Mutations in a minibinder against Transport inhibitor response 1

The binder covers a patch of Transport inhibitor response 1, from Pentapetalae, made up of a largely nonpolar helix face, an exposed β-strand and the loops beside them. In the starting model, the first helix of the 66-residue binder lies against the target's helix, and its first strand pairs with the target's strand. All structures and binding effects described here are computed, not measured.

Target sequence: MDEAFGAVVKTCHKLQRLAVSGLLTDQTFEYIGKYAKNLETLSVAFAGSSDLGMQAVMEGCPKLRKLEIRDSPFGNAALLSGLKKYESMRSLWMSACNVTMNGCRLLAEYMPRLNVEVMKDEGSADDADKLYVYRSVAGPRKDAPPFVLTL

Starting binder: QEMTLVEAIRMILKAYKASGMPFILEIEYDDEDDEDLAEVMEDEEIKREIEEMRRDGQIDSFELRN

This is the structural model for those sequences.
Amino acid sequence: MDEAFGAVVKTCHKLQRLAVSGLLTDQTFEYIGKYAKNLETLSVAFAGSSDLGMQAVMEGCPKLRKLEIRDSPFGNAALLSGLKKYESMRSLWMSACNVTMNGCRLLAEYMPRLNVEVMKDEGSADDADKLYVYRSVAGPRKDAPPFVLTL
Amino acid sequence: QEMTLVEAIRMILKAYKASGMPFILEIEYDDEDDEDLAEVMEDEEIKREIEEMRRDGQIDSFELRN
């Protein structure tokens, strides 16, 4: 499966937007980081096996602007490894991942120009269920639900 | 690993069909005719698999465009 996604990113040299779900490991993310040099938007779910996958994309995709990750095992190490990258990105969305409230607070502390919005995981005291990070002043939180905490 | 785009898409579709997971694949290029993308859209095996998966409600998104 990862080899097939690797062939997609190797073949599609001008790839700007990729959305994939399921059956992905860190190796697929390594292929994306290595080959998808024009990638601007990446959306994945049920992907990766450790923080290394997200790190590979953050380090390897120079034009990445929007990143959405759902139901994947990426946690605080991956989140905090991309600090420089977030200055050039428009938005990051993470839901049902392994980030914690403390990791999200550290991100907000390290990058005070980012808007960091979280929703706590109902079943865990420490986990963030949803994380939304955005830099644009044109993207206000005028309609954020009451249960969203701004850090 | 010299897999063609058609071969890659066939393999991805077979894996998703077997797993039962919702299928999402969206690929967007900056510009141009890409013969590989055209070949994917015209491949009869890919068309048949997508049709079957759509009938089964498994396709969330499948979009290949430049």

Each trial mutates the baseline, the best design so far, and is compared with it.

1. The first trial changes L to Y at position 25 and E to D at position 26, in the binder's strand. L25 grazes target F5 and L18 to V20, while E26 pairs with the backbone of target A19 and forms a salt bridge with R17. The mutant is classed as affinity-reducing in the prediction and is dropped. It has no reliable pose, so contacts cannot explain the loss or assign it to either mutation.

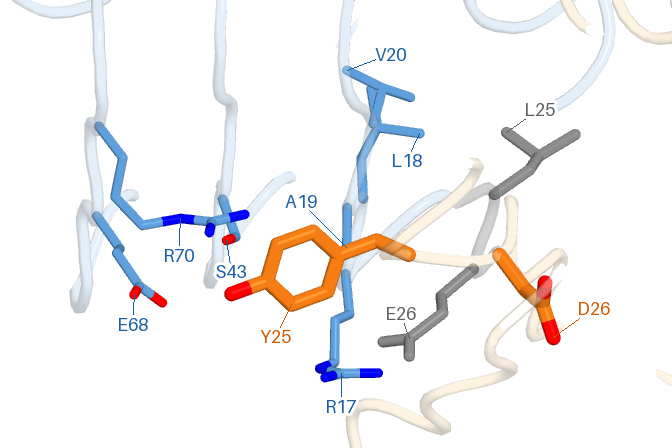
L to Y at position 25 and E to D at position 26, laid onto the earlier pose near target R17 to V20, with old side chains gray, new ones orange and target residues blue. These views use one predicted model apiece and draw its polar contacts as dashes; the discussion ignores those that don't recur across predictions.

2. E to N at position 26 alters the same salt-bridging residue alone. Predicted affinity matches the baseline, which stays in place. N26 keeps the backbone bond to target A19, and binder E28 takes over the bridge to R17, which may explain why the charge is dispensable here.

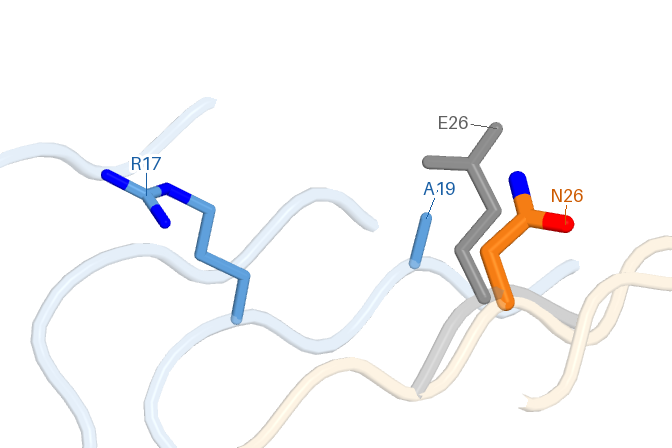
E to N at position 26, with target R17 and A19.

3. I to F at position 24 accompanies D to E at position 31. Binder I24 rests on target A19, V20 and S21, and D31, in a loop, forms a salt bridge with target K14. This binder should bind about as avidly as the baseline and is not adopted. F24 touches only A19 and E31 has no lasting contact, suggesting some tolerance at both positions.

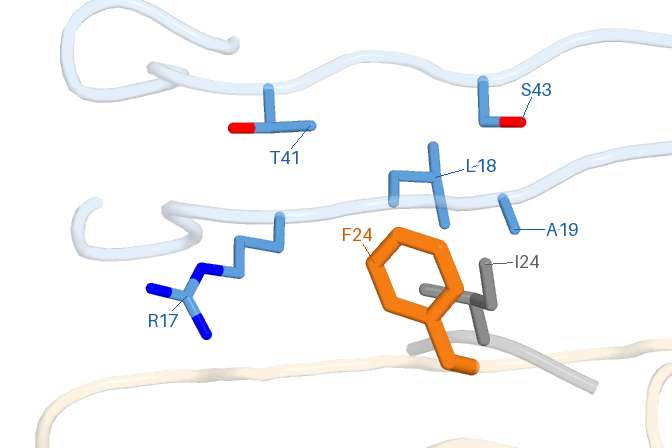
I to F at position 24, with the old binder laid onto the new pose near target R17, L18 and A19.

4. I to P at position 24 again replaces the residue lying on target A19 to S21, while M to L at position 53 alters a third-helix residue with no stable target contact. Predicted binding deteriorates, and the variant is discarded. No dependable pose emerges. Proline lacks an amide hydrogen and could disrupt the strand, although its effect is not isolated.

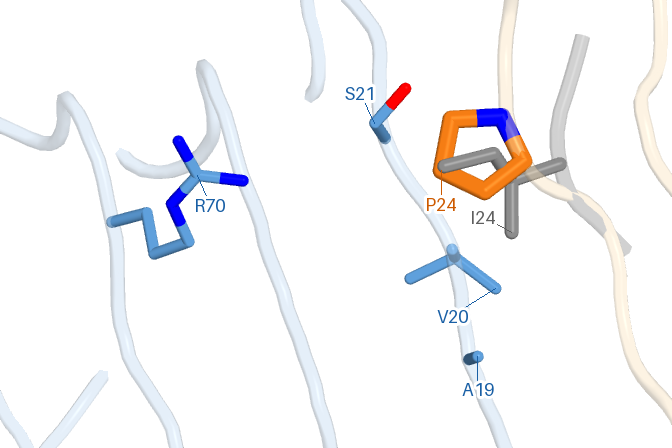
I to P at position 24, with target A19, V20, S21 and R70.

5. Y to E at position 16 is combined with D to E at position 60. Y16, in the binder's first helix, contacts target M1 and S21 to L23, hydrogen-bonding to the backbone of S21 and G22; the loop residue D60 makes no steady contact. Carrying both, the binder is expected to attach more firmly, and it becomes the baseline. E16 touches only target M1, while E60 forms a salt bridge with target R70. Binder P22 and I24 gain backbone hydrogen bonds to target S21, and P22 meets F46. Removing the ring may let this segment settle, and the longer acid may help by reaching R70, but the contributions cannot be separated.

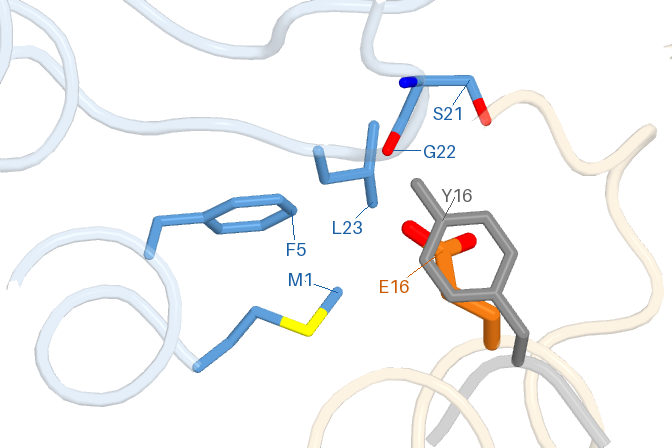
Y to E at position 16, with target M1, F5 and S21 to L23.

6. I to V at position 27 and E to I at position 28 alter the binder's strand, where I27 contacts target V8 and E28 pairs with the backbone of Q16 and R17. Together they are a large setback for predicted binding and are rejected. The pairing survives, but V27 touches target L15 instead of V8, and the bridge from binder E60 to target R70 disappears. Poorer helix packing or the loss of an acid beside R17 could be responsible.

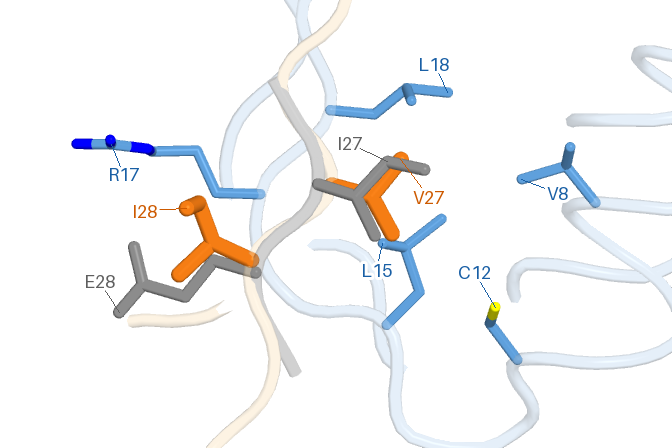
I to V at position 27 and E to I at position 28, with target V8, C12, L15 and R17.

7. A to V at position 8 enlarges a helix residue touching target A4, and E to I at position 26 replaces the partner of target R17. The prediction classes this mutant as affinity-reducing, so it is set aside. Binder V8 also reaches target A7 and binder E28 again bridges to R17, but binder M3 leaves target A4 and A7, and binder D36 leaves T11. Since asparagine is tolerated at position 26, crowding between the helices is a likelier cause than lost charge.

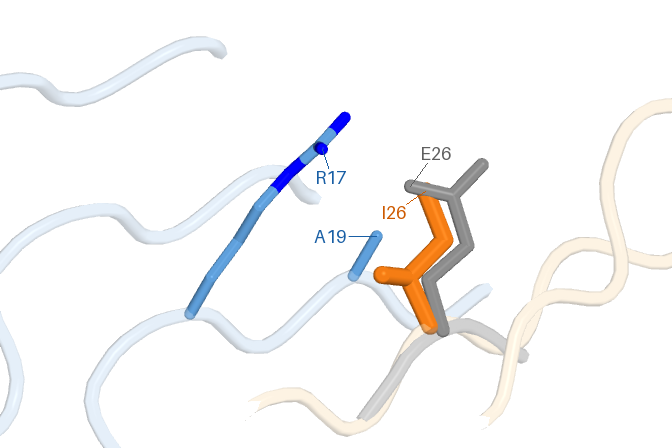
E to I at position 26, with target R17 and A19.

8. E to G at position 16 is paired with F to K at position 23. Binder E16 lies against target M1, and F23, in the strand, brushes target S21. Computed affinity falls far below the baseline, which is retained. G16 loses its contact; the backbone of K23 bonds to S21, but binder P22 leaves target F46 and I24 leaves V20. Glycine may destabilize the helix, or losing phenylalanine may loosen the binder's fold.

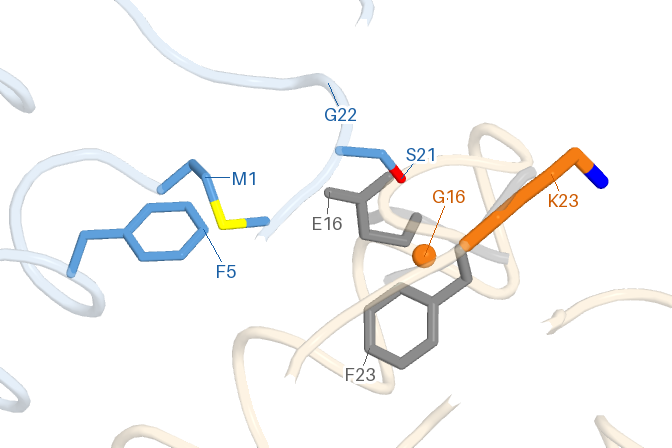
E to G at position 16 and F to K at position 23, with target M1, F5, S21 and G22.

9. Y to D at position 29 replaces a ring at the end of the binder's strand that contacts target C12, K14 and L15. The binder should bind more avidly than the baseline, and the mutation is carried forward. D29 hydrogen-bonds to the backbone of K14 and L15, and binder D30 gains a backbone bond to K14. A short polar side chain appears to fit this target loop better than a bulky one.

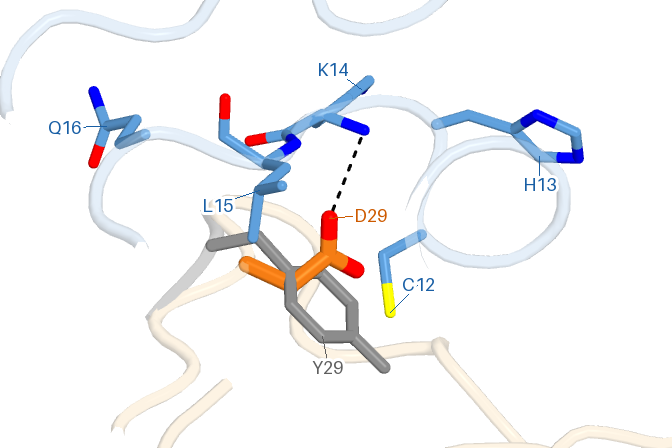
Y to D at position 29, with target C12 to Q16.

10. D to N at position 30 and D to N at position 34 neutralize two binder loop residues. D30 pairs with the backbone of target K14 and touches Q16, while D34 skims C12. Predicted binding improves, making this the baseline. N30 keeps the backbone bond but leaves Q16, and N34 lightly touches target T11 and C12. These contacts do not explain the gain; reduced repulsion within the acidic binder loop is one possibility.

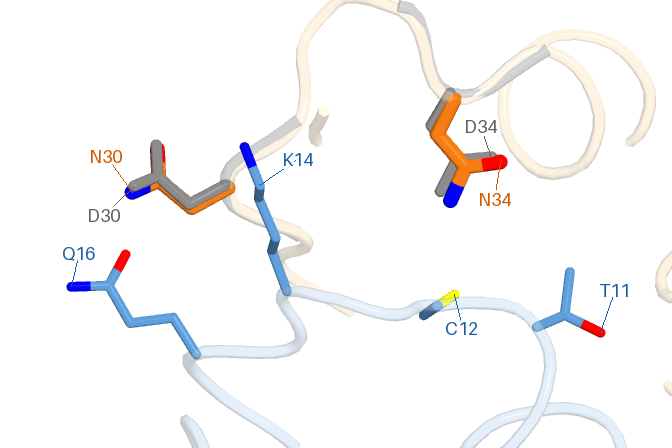
D to N at positions 30 and 34, with target T11, C12, K14 and Q16.

11. D to A at position 29 and D to K at position 31 replace, respectively, the residue bonded to the backbone of target K14 and L15 and one resting against K14. The binder is expected to attach less firmly and is not kept. A29 loses the hydrogen bonds, K31 makes no steady contact, and binder I27 leaves target V8. Lost polarity at position 29 or a positive charge near K14 could account for this.

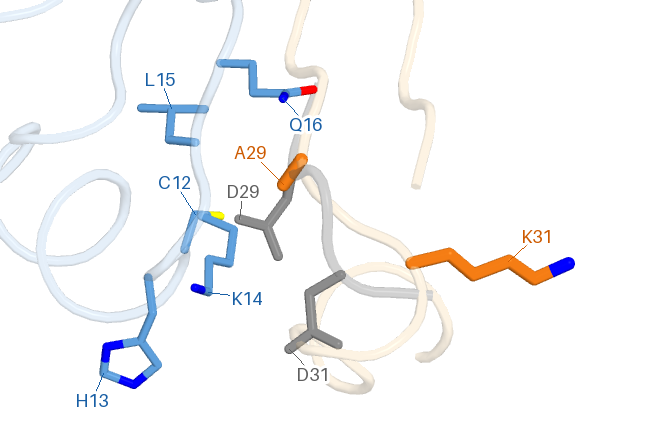
D to A at position 29 and D to K at position 31, with target C12 to Q16.

12. E to D at position 16 shortens the side chain touching target M1, and N to S at position 30 alters the backbone partner of target K14. The pair is neutral for predicted binding, leaving the baseline unchanged. D16 only grazes target S21, while S30 keeps its pairing, adds a hydrogen bond to the K14 backbone and touches Q16. The M1 contact therefore seems expendable.

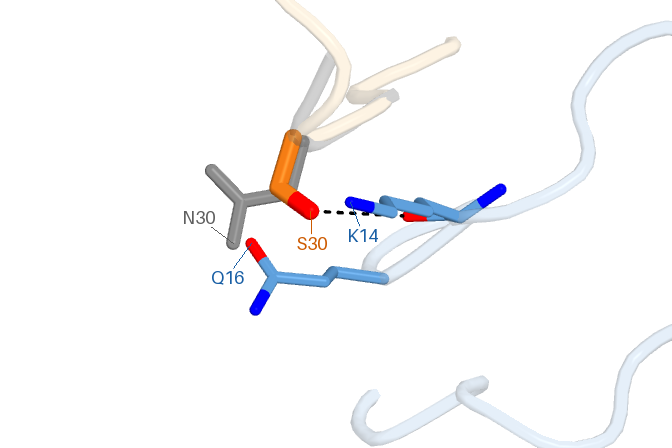
N to S at position 30, with target K14 and Q16.

13. D to Y at position 29 restores the starting residue in place of the aspartate bonded to target K14 and L15. The mutant is classed as strongly affinity-reducing in the prediction and is abandoned. Y29 contacts target C12 and L15 without those hydrogen bonds, and binder I27 shifts from target V8 to L15. This single mutation supports the inference that the ring fits poorly here.

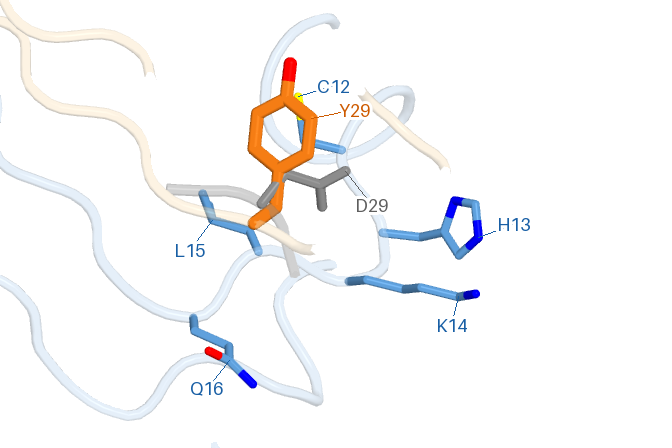
D to Y at position 29, with target C12 to Q16.

14. L to M at position 5 accompanies N to Q at position 30. L5, in the binder's first helix, lies on target V8 and T11, and N30 pairs with target K14. Modelled affinity is level with the baseline, which stands. M5 moves to target C12, while Q30 keeps the backbone pairing and hydrogen-bonds to target Q16. Both positions seem to accept chemically similar replacements.

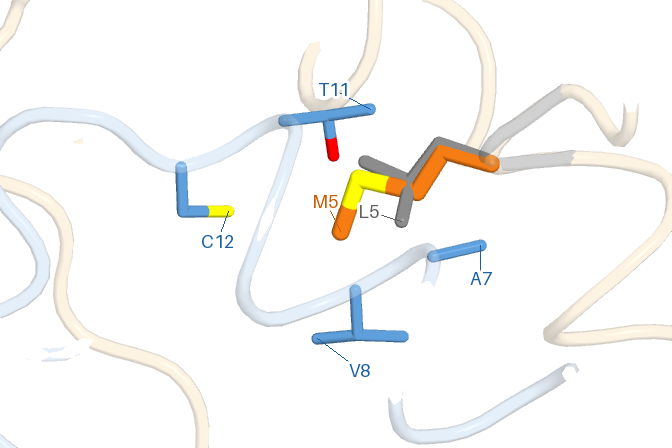
L to M at position 5, with target A7, V8, T11 and C12.

15. D to S at position 29 again replaces the aspartate that touches target C12 and bonds to K14 and L15. This binder should bind about as avidly as the baseline and is not carried forward. S29 keeps the C12 contact and pairs through its backbone with L15, although binder N30 loses its bond to K14. Small size and polarity appear to matter more than charge.

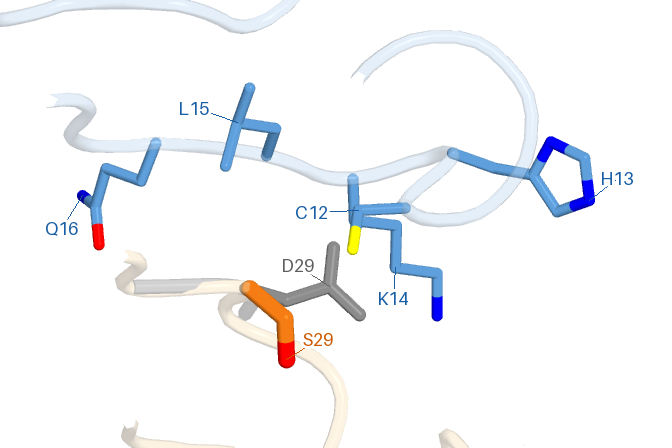
D to S at position 29, with target C12 to Q16.

16. E to L at position 16 is combined with L to R at position 25. Binder E16 contacts target M1, and L25 lightly touches target A19 and V20. Predicted binding deteriorates sharply, and the variant is rejected. L16 has no stable contact. R25 bonds to target A19 and S43 but sits close to the like-charged R70, while binder P22 leaves target F46 and I24 loses its pairing with S21. Repulsion and a shifted strand are plausible causes, though position 16 may also contribute.

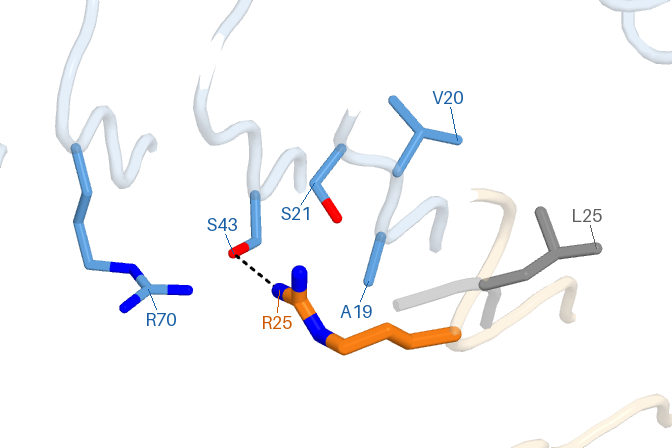
L to R at position 25, with target A19 to S21, S43 and R70.

The best design is that of trial 10, which is predicted to bind far better than the start and has a confidently modelled interface. It carries Y to E at position 16, Y to D at position 29, D to N at positions 30 and 34, and D to E at position 60.

Final binder: QEMTLVEAIRMILKAEKASGMPFILEIEDNDEDNEDLAEVMEDEEIKREIEEMRRDGQIESFELRN

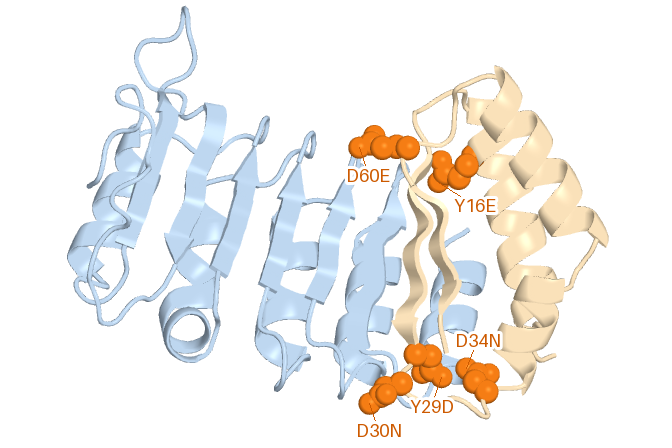
The final complex, with the target pale blue, the binder pale orange and side chains that differ from the start as orange spheres.

The predictions favor a binder that pairs its backbone with the target from K14 to S21, through positions 24, 26, 28, 29 and 30, and covers the target's helix with nonpolar side chains at positions 5, 8, 12 and 27. Binder I27 against target V8 and binder P22 against target F46 appear worth preserving. The clearest preference is for a small polar residue, D or S, at position 29, and against tyrosine there. Position 30 accepts N, S or Q. The better designs also have an acid at position 16, an acid at 26 or 28 for target R17, and glutamate at 60 for target R70, although none of these is shown to help alone. On the weaker evidence of paired mutations, the predictions disfavor proline at position 24, tyrosine or arginine at 25, glycine or leucine at 16, added bulk at 8, and lysine at 31 near target K14.